# Side-chain requirements for a minibinder against Apis Slx1

An exposed β-strand poses a particular chemical problem for a binder. Its backbone offers hydrogen bonds to any partner strand, so recognition must also come from fitting the surrounding side chains. The site considered here, on the structure-specific endonuclease subunit Slx1 from Apis, combines such a strand with a loop and a helix rich in tyrosine and glutamate. All structures and effects described below come from computation, not experiment.

Target sequence: MENSEVIEHFYGVYLLYSMNPQFKGRIYVGFTVDPCRRLKEHNAGKEHKGARKTSDKGPWNMVLIIHGFLNKTSALRFEWAWQHPHKSRRLKHIYVSNAKKKLQQKRKIRFHLSVLSEMLKIGPWCRLPLTIRWLDYEFYEEYYSLVAS

Starting minibinder, 89 residues: DDDDDDDDDYDLVLDVPLNPNNPGEVTLQPFLKKKGGPGPEFVMSRKLERKAERVLRKLVKRHPSLEKEVEEALEEFKEEQRELRRRRR

The predicted pose of the binder on its target:
């Protein structure tokens, strides 16, 4: 049986950016083993396996994918932390205290890139040889501006 | 510099591998990826190669501190493209 090779695993945590003028700047953080399929699902809406949070706000563009996780559980923990930085004692310092400004902050891509930068500095993730794959290099410029300052 | 003449099928992708043993290290690995495709593709087109180079040099203009890293990435990228062309001969 030549088709019995070990399963090749891609575990990716991705960031979507809405290209819809009415929702420009909206983002979504997700997990996938198949980025191309997942992006198509988001752009098709919840009736076609998309997410409720991304439905009707498309089209979506995938800005970056982080990969190199050893297993699915590690990637899912990364995804969860990136989605909920307010629940991490290691990440809560990046929030402002005002609730209105906090909500406005979460709607900006710079905030989510800041969270990513901080996550990559702390254990357990600072010990992982992860790769950040920038599918949209202009957002790499934004990220670099953040971390170089 | 909109690159409107050669890119309907391909995007420039930048991989940034992280080095846990040297966290301050910045490494860039550019490649061309077909839109909708699963991963990186090495492309024979000199037009697309020049587009990728223009994008990377624009990055240096905006961020001079990346000059060394970008020049290393460009040399590796060009060498990979030269090797692909040799294999086609």
């Amino acid at each position: 049986m030549e088709n019995s090779e070990v399963i090749e695993h891609f575990y990716g945590v991705y960031l979507l950016y809405s290209m819809n003028p009415q929702f420009k700047g909206r983002i979504y953080v997700g997990f996938t083993v198949d980025p191309c399929r997942r992006l198509k699902e988001h752009n098709a809406g919840k009736e076609h396996k998309g997410a409720r949070k991304t439905s009707d706000k498309g089209p979506w563009n995938m800005v970056l994918i982080i990969h190199g996780f050893l297993n699915k559980t590690s990637a899912l923990r990364f995804e969860w932390a990136w989605q909920h930085p307010h629940k991490s004692r290691r990440l809560k310092h990046i929030y402002v205290s005002n609730a209105k400004k906090k909500l406005q902050q979460k709607r900006k891509i710079r905030f989510h890139l800041s969270v990513l930068s901080e996550m990559l500095k702390i254990g357990p993730w600072c010990r992982l040889p992860l790769t950040i794959r920038w599918l949209d290099y202009e957002f790499y410029e934004e990220y670099y501006s953040l971390v170089a300052s | 510099d909109d690159d409107d003449d050669d890119d309907d099928d391909y995007d420039l992708v930048l991989d940034v591998p992280l080095n846990p043993n040297n966290p301050g290290e910045v490494t860039l690995q550019p490649f061309l990826k077909k839109k909708g495709g699963p991963g990186p593709e090495f492309v024979m087109s000199r037009k697309l190669e020049r587009k990728a180079e223009r994008v990377l040099r624009k990055l240096v203009k905006r961020h001079p501190s990346l000059e060394k890293e970008v020049e290393e990435a460009l040399e590796e990228f060009k060498e990979e493209q030269r090797e692909l062309r040799r294999r086609r001969r």

In the starting model, the binder's first strand pairs with the target strand T131–L135, while its first helix and the following loop lie against target Y137, Y140, E141 and Y144. Mutations always refer to the binder. Each variant is built on and compared with the reference, the best design so far.

## P20F/L66T

For P20F/L66T, the predicted outcome is a large loss of affinity. In the reference, binder P20 rests against the target loop R127–P129 and binder L66 against target Y144. The variant yields no reliable binding mode. Replacing a compact, rigid proline and shortening a leucine may disturb both ends of the interface, but the effects cannot be separated.

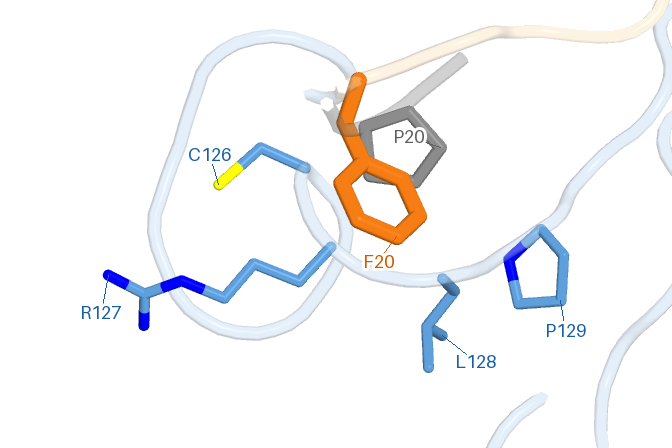
P20F beside target C126, R127, L128 and P129, with the old side chain gray, the new one orange and target residues blue. Here and below, any dashes link polar atoms that lie close in one sampled model; the text goes by what most predictions agree on, which may be fewer bonds.

## Q29K/H63F

In the computational screen, Q29K/H63F is predicted to strengthen binding. Binder position 29 makes no stable target contact before or after. Binder H63 touches only target Y144, whereas phenylalanine also reaches E141 and S145. The larger, less polar ring plausibly covers the helix better, although its contribution is not isolated. This variant becomes the reference.

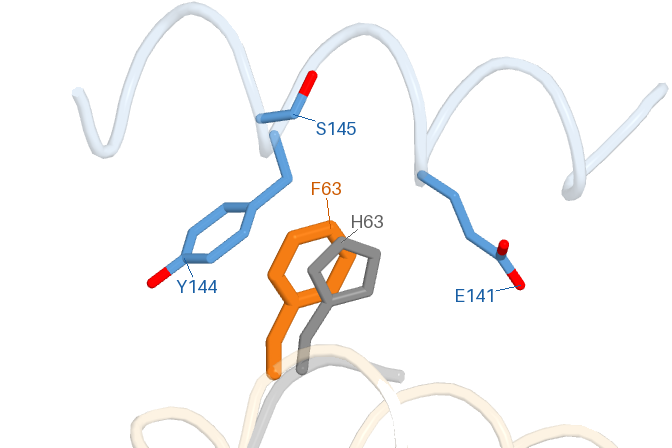
H63F with target E141, Y144 and S145.

## L14Q/F31I

The modelled affinity of the L14Q/F31I variant decreases sharply. Binder L14 normally pairs its backbone with target W134 and lays its side chain against Y140, while binder F31 contacts target R133. The variant cannot be placed with confidence. A polar amide may be a poor partner for the tyrosine ring, though the loss of F31 could also contribute.

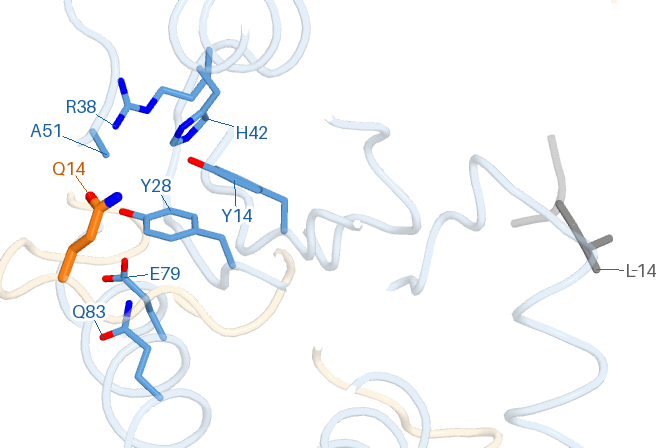
L14Q laid onto the earlier design's pose, with target residues including Y14, Y28, R38 and H42.

## P38V/S65E

The expected effect of P38V/S65E is that binding gets neither stronger nor weaker. Binder P38 has no stable contact, whereas valine meets target P35, C36 and L135. Binder S65 only grazes target Y144, and the longer glutamate lies against it and forms a hydrogen bond. These added contacts bring no evident benefit, and neither mutation is retained here.

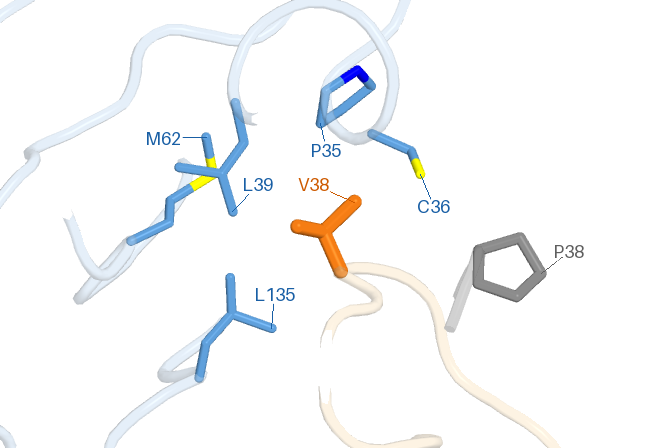
P38V, with the old binder laid onto the new pose, near target P35, C36 and L135.

## L18Q/V55F/L66M

For L18Q/V55F/L66M, the prediction is a large loss of affinity. Binder Q18 keeps the backbone hydrogen bond to target L130 but loses leucine's contact with L120, probably because an amide suits this aliphatic patch poorly. Binder F55 loses valine's contact with target Y137, and binder M66 leaves target Y144 and merely brushes Y140. Binder L59 and F63 also lose contacts, so the cause may be distributed.

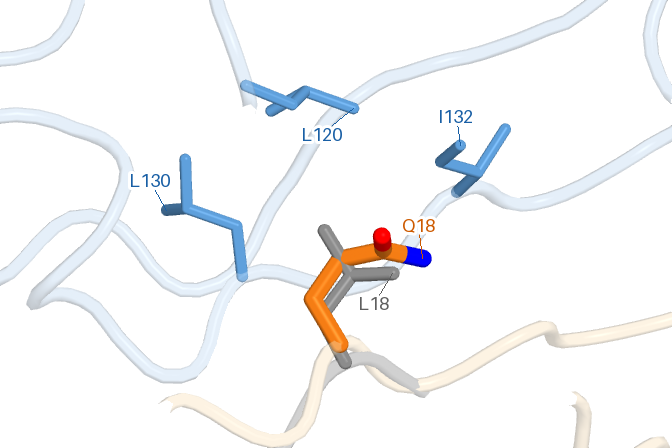
L18Q with target L120, L130 and I132.

## F31R/P38V/E80R

F31R/P38V/E80R is predicted to strengthen binding. Binder R31 gives up phenylalanine's contact with target R133, and binder position 80 stays clear of the target. Binder V38 now meets target F10, a reasonable nonpolar partner, and binder L12 gains a backbone hydrogen bond to target Y137. No single mutation can be credited, but an aromatic residue at binder position 31 appears dispensable. All three enter the reference.

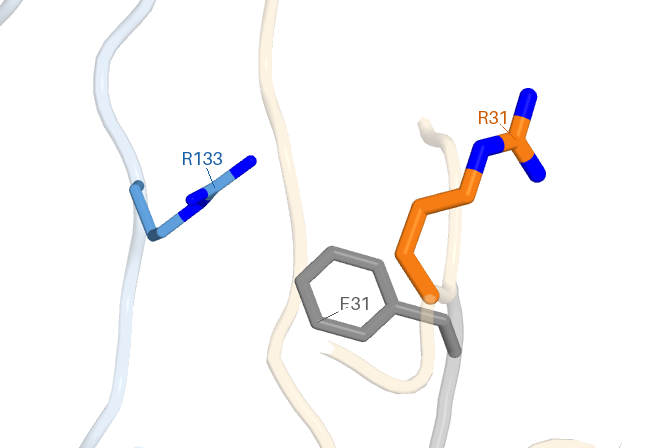
F31R near target R133.

## L14W/K58Y/F63M

The computed affinity of the L14W/K58Y/F63M variant falls steeply. Binder W14 retains backbone pairing, but its side chain meets target W134 instead of Y140. Binder Y58 exchanges lysine's salt bridge with target E141 for contact with Y137, and binder M63 gains target Y140 but loses S145. Binder L12 also leaves target Y137, and binder V16 leaves target W134, suggesting that the added bulk unsettles neighbouring contacts.

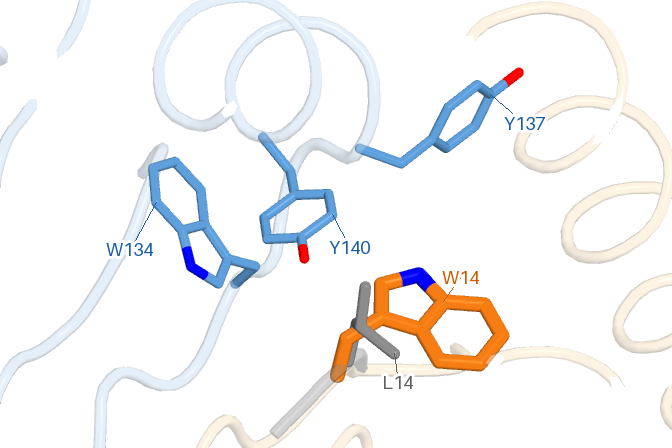
L14W with target W134, Y137 and Y140.

## L14T/V55W

The expected effect of L14T/V55W is much weaker binding. Binder T14 keeps its backbone bond and adds a hydrogen bond to target Y137, but no longer touches Y140. Binder W55 spans both tyrosines where valine meets only Y137. The binder shifts, separating its V16 from target W134 and its P20 from target R127. Leucine's fit against target Y140 may matter, since neither this shorter residue nor the larger tryptophan reproduces it.

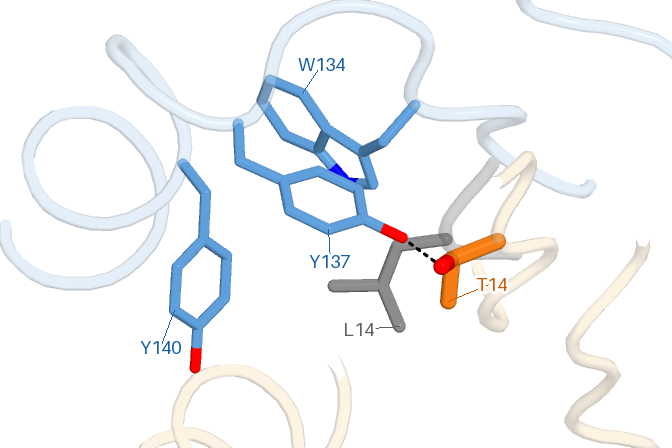
L14T with target W134, Y137 and Y140.

## D11Y/V16A

For D11Y/V16A, the predicted outcome is a large loss of affinity. Binder Y11 makes fuller contact with target L135 than aspartate does. Binder A16 preserves backbone pairing with target I132 but cannot reach W134 and Y140 as valine does, and binder L18 loses side-chain contact with target I132. Removing two methyl groups probably leaves a gap beside the aromatic rings, although D11Y cannot be excluded as a cause.

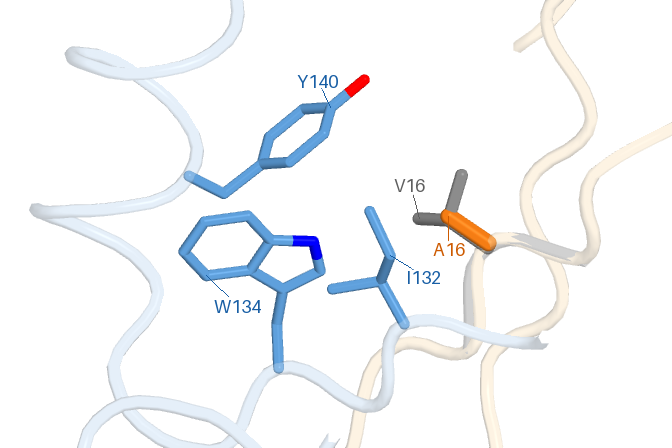
V16A with target I132, W134 and Y140.

## V13L/G37R

The screen predicts that V13L/G37R weakens binding greatly. Binder L13 adds target L135 to valine's contact with R133, while binder R37 loses glycine's marginal contact with that arginine. The binder moves, and its V16 leaves target W134 and Y140. Either the loss of a strand-favoring valine or the replacement of a flexible loop glycine could account for the displacement.

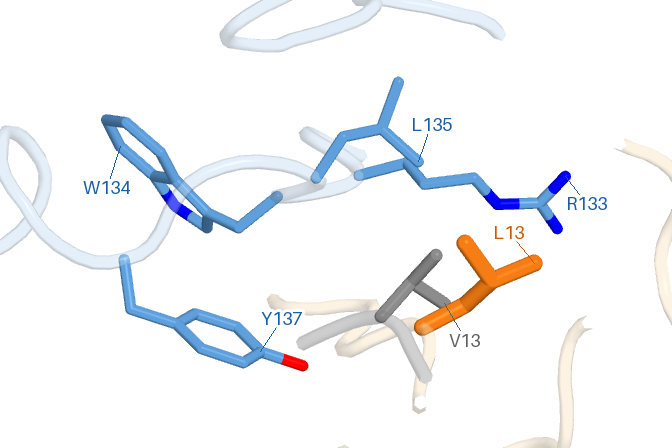
V13L with target R133, W134, L135 and Y137.

## L28S/L66D

The predicted affinity of the L28S/L66D variant drops sharply. In the reference, binder L28 and L66 cover target Y140 and Y144, respectively. With serine and aspartate in their place, no dependable complex emerges. Small polar groups presumably cannot cover these rings as leucine does. All three substitutions of binder L66 accompany large predicted losses, though always alongside other mutations.

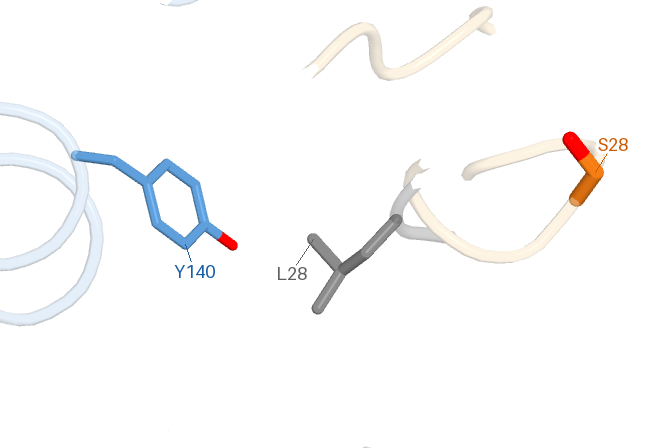
L28S laid onto the earlier design's pose, near target Y140.

## P17G/V38K

P17G/V38K is expected to make binding much weaker. Binder position 17 only skims target L130 and T131 with either residue, while binder K38 loses valine's contact with target F10. The binding mode shifts, detaching binder L12 from target Y137 and binder L18 from target I132. Glycine may loosen the strand that proline restrains, and a charged lysine may suit the phenylalanine poorly.

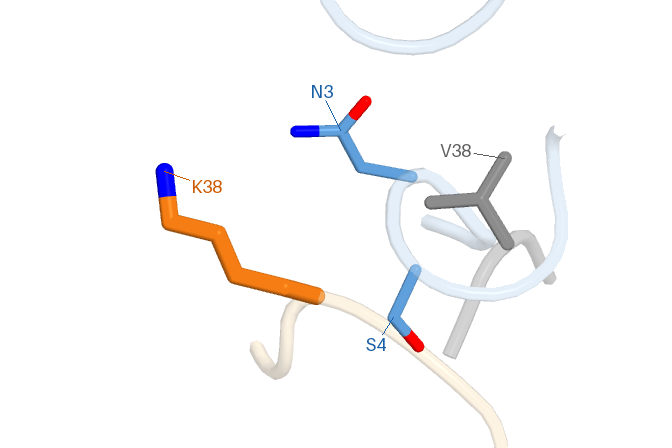
V38K, with the old binder laid onto the new pose, near target N3 and S4.

## L12Y/V13K

For L12Y/V13K, the computed outcome is a large loss of affinity. Binder Y12 keeps leucine's interactions with target Y137. Binder K13, like valine, touches target R133, but now places a positive charge beside it. Repulsion may contribute, yet the neutral leucine at this position accompanies a similar displacement, with binder V16 again leaving target W134 and Y140. A need for valine's shape would fit both variants.

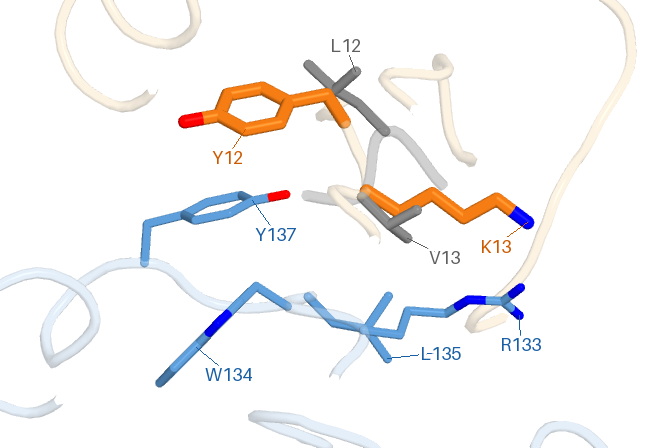
V13K and L12Y with target R133, W134, L135 and Y137.

## V55I/S65E

In the screen, V55I/S65E is predicted to strengthen binding. Binder I55 keeps valine's contact with target Y137 and adds one carbon, a modest change beside the aromatic substitutions above. Binder E65 turns serine's glancing contact with target Y144 into a hydrogen bond. S65E brings no predicted gain when paired with P38V, which hints at a role for isoleucine, but the backgrounds differ. Both mutations join the reference.

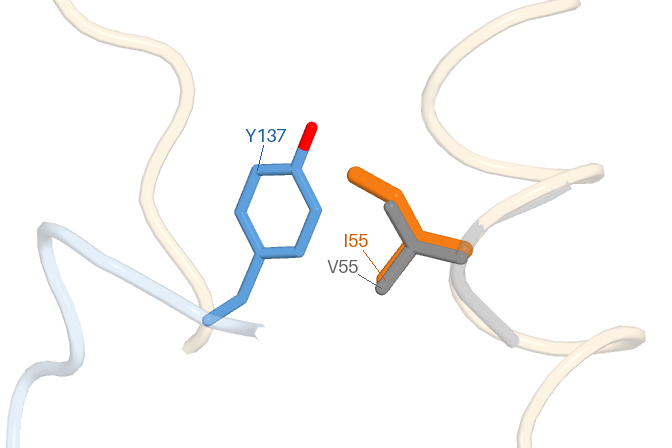
V55I beside target Y137.

## E25R/E49Q/V60A

The modelled affinity of the E25R/E49Q/V60A variant is essentially maintained. None of these positions holds a stable target contact before or after. Elsewhere, binder K58 loses its salt bridge to target E138, and binder E65 rests against target Y144 without the hydrogen bond. Neither polar interaction therefore seems essential. The reference is unchanged.

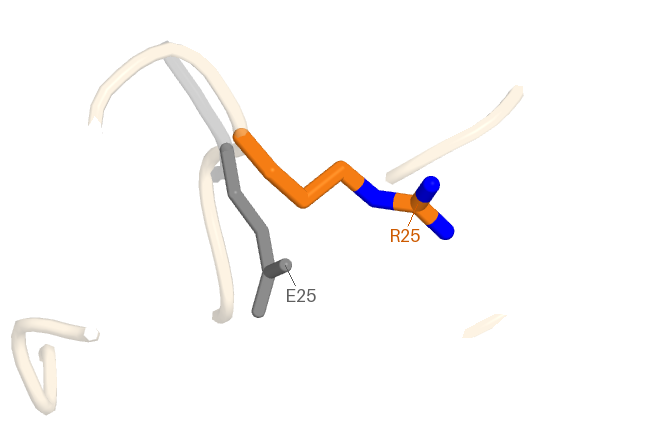
E25R, with no target residue close enough to be drawn.

## K68E/R82E

The expected effect of K68E/R82E is much weaker binding. Both positions lie in the binder's second helix, without stable target contacts in either form. Binder K58 loses its bridge to target E138, but the preceding variant tolerates that, so the contacts do not explain the result. Added negative charge might repel the target's glutamates at a distance or destabilize the binder.

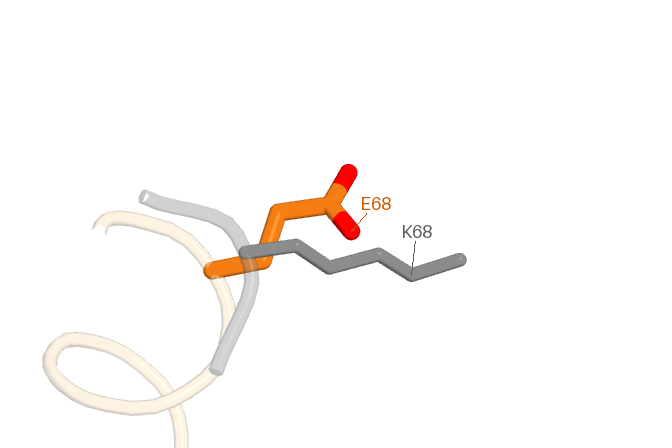
K68E, with no target residue close enough to be drawn.

## F42L/K58R/A73G

For F42L/K58R/A73G, the prediction is a large loss of affinity. Binder K58 bridges target E138 and E141, whereas arginine retains only E141. Binder positions 42 and 73 make no stable target contact in either design. The lost bridge seems insufficient as an explanation; a smaller side chain at 42 or a helix-weakening glycine at 73 may compromise the fold.

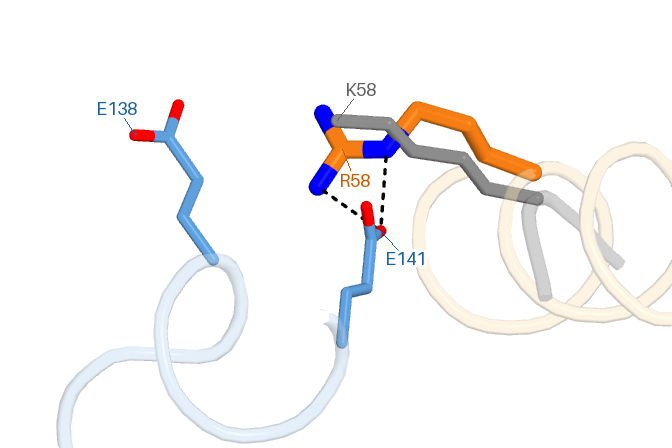
K58R with target E138 and E141, in the F42L/K58R/A73G variant.

## K58R/Q81N

K58R/Q81N is predicted to weaken binding. Binder R58 again forms only one of lysine's two salt bridges, this time with target E138, and binder position 81 remains out of contact. Arginine preserves the charge, but its broad guanidinium group may fit less well between the carboxylates. An indirect effect of asparagine on the binder's second helix is also possible.

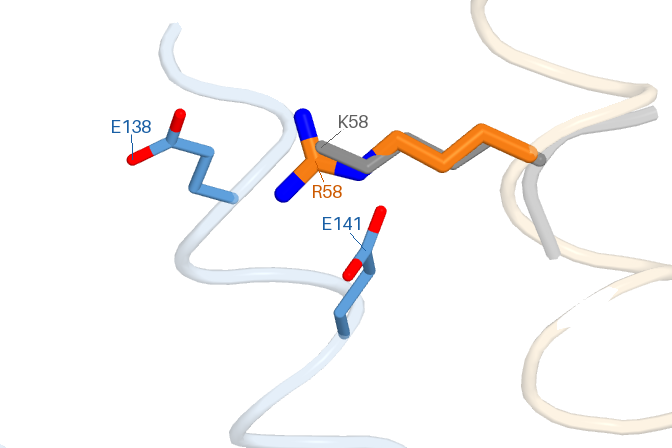
K58R with target E138 and E141, in the K58R/Q81N variant.

## The resulting design and the requirements of the site

The best design carries Q29K, F31R, P38V, V55I, H63F, S65E and E80R. Its interface is modelled with confidence, and it is predicted to bind far better than the starting design.

Final sequence: DDDDDDDDDYDLVLDVPLNPNNPGEVTLKPRLKKKGGVGPEFVMSRKLERKAERILRKLVKRFPELEKEVEEALEEFKERQRELRRRRR

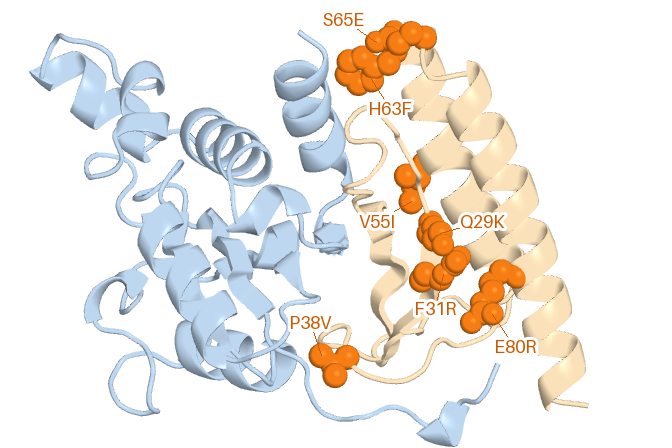
The final complex, with the target pale blue, the binder pale orange and side chains that differ from the start as orange spheres.

The predictions favor a binder strand that pairs with target L130, I132 and W134 and presents well-fitted aliphatic side chains. Binder L14 and V16 cover target Y140, with V16 also meeting W134, and binder L18 occupies the patch formed by target L120, L130 and I132. Binder V13 and D15 meet target R133, the aspartate through a salt bridge, while binder P20 rests on the adjoining target loop and binder V38 reaches target F10 and P35.

Along the target helix, the predictions favor nonpolar cover for the tyrosines: binder I55 on Y137, binder L28 and L59 on Y140, and binder F63 and L66 on Y144, where binder E65 can add a hydrogen bond. The target's glutamates are matched by positive charge, with binder K58 bridging E138 and E141 and binder R62 bridging E141 and E142.

The predictions disfavor polar or undersized replacements for the interface leucines and valines, large aromatics at binder positions 14 and 55, longer side chains at 13, and arginine at 58. New glycines and added negative charge in the binder's second helix also warrant caution. Because every variant combines mutations, these preferences remain inferences, but together they suggest that preserving the fit of the paired strand matters more than adding contacts.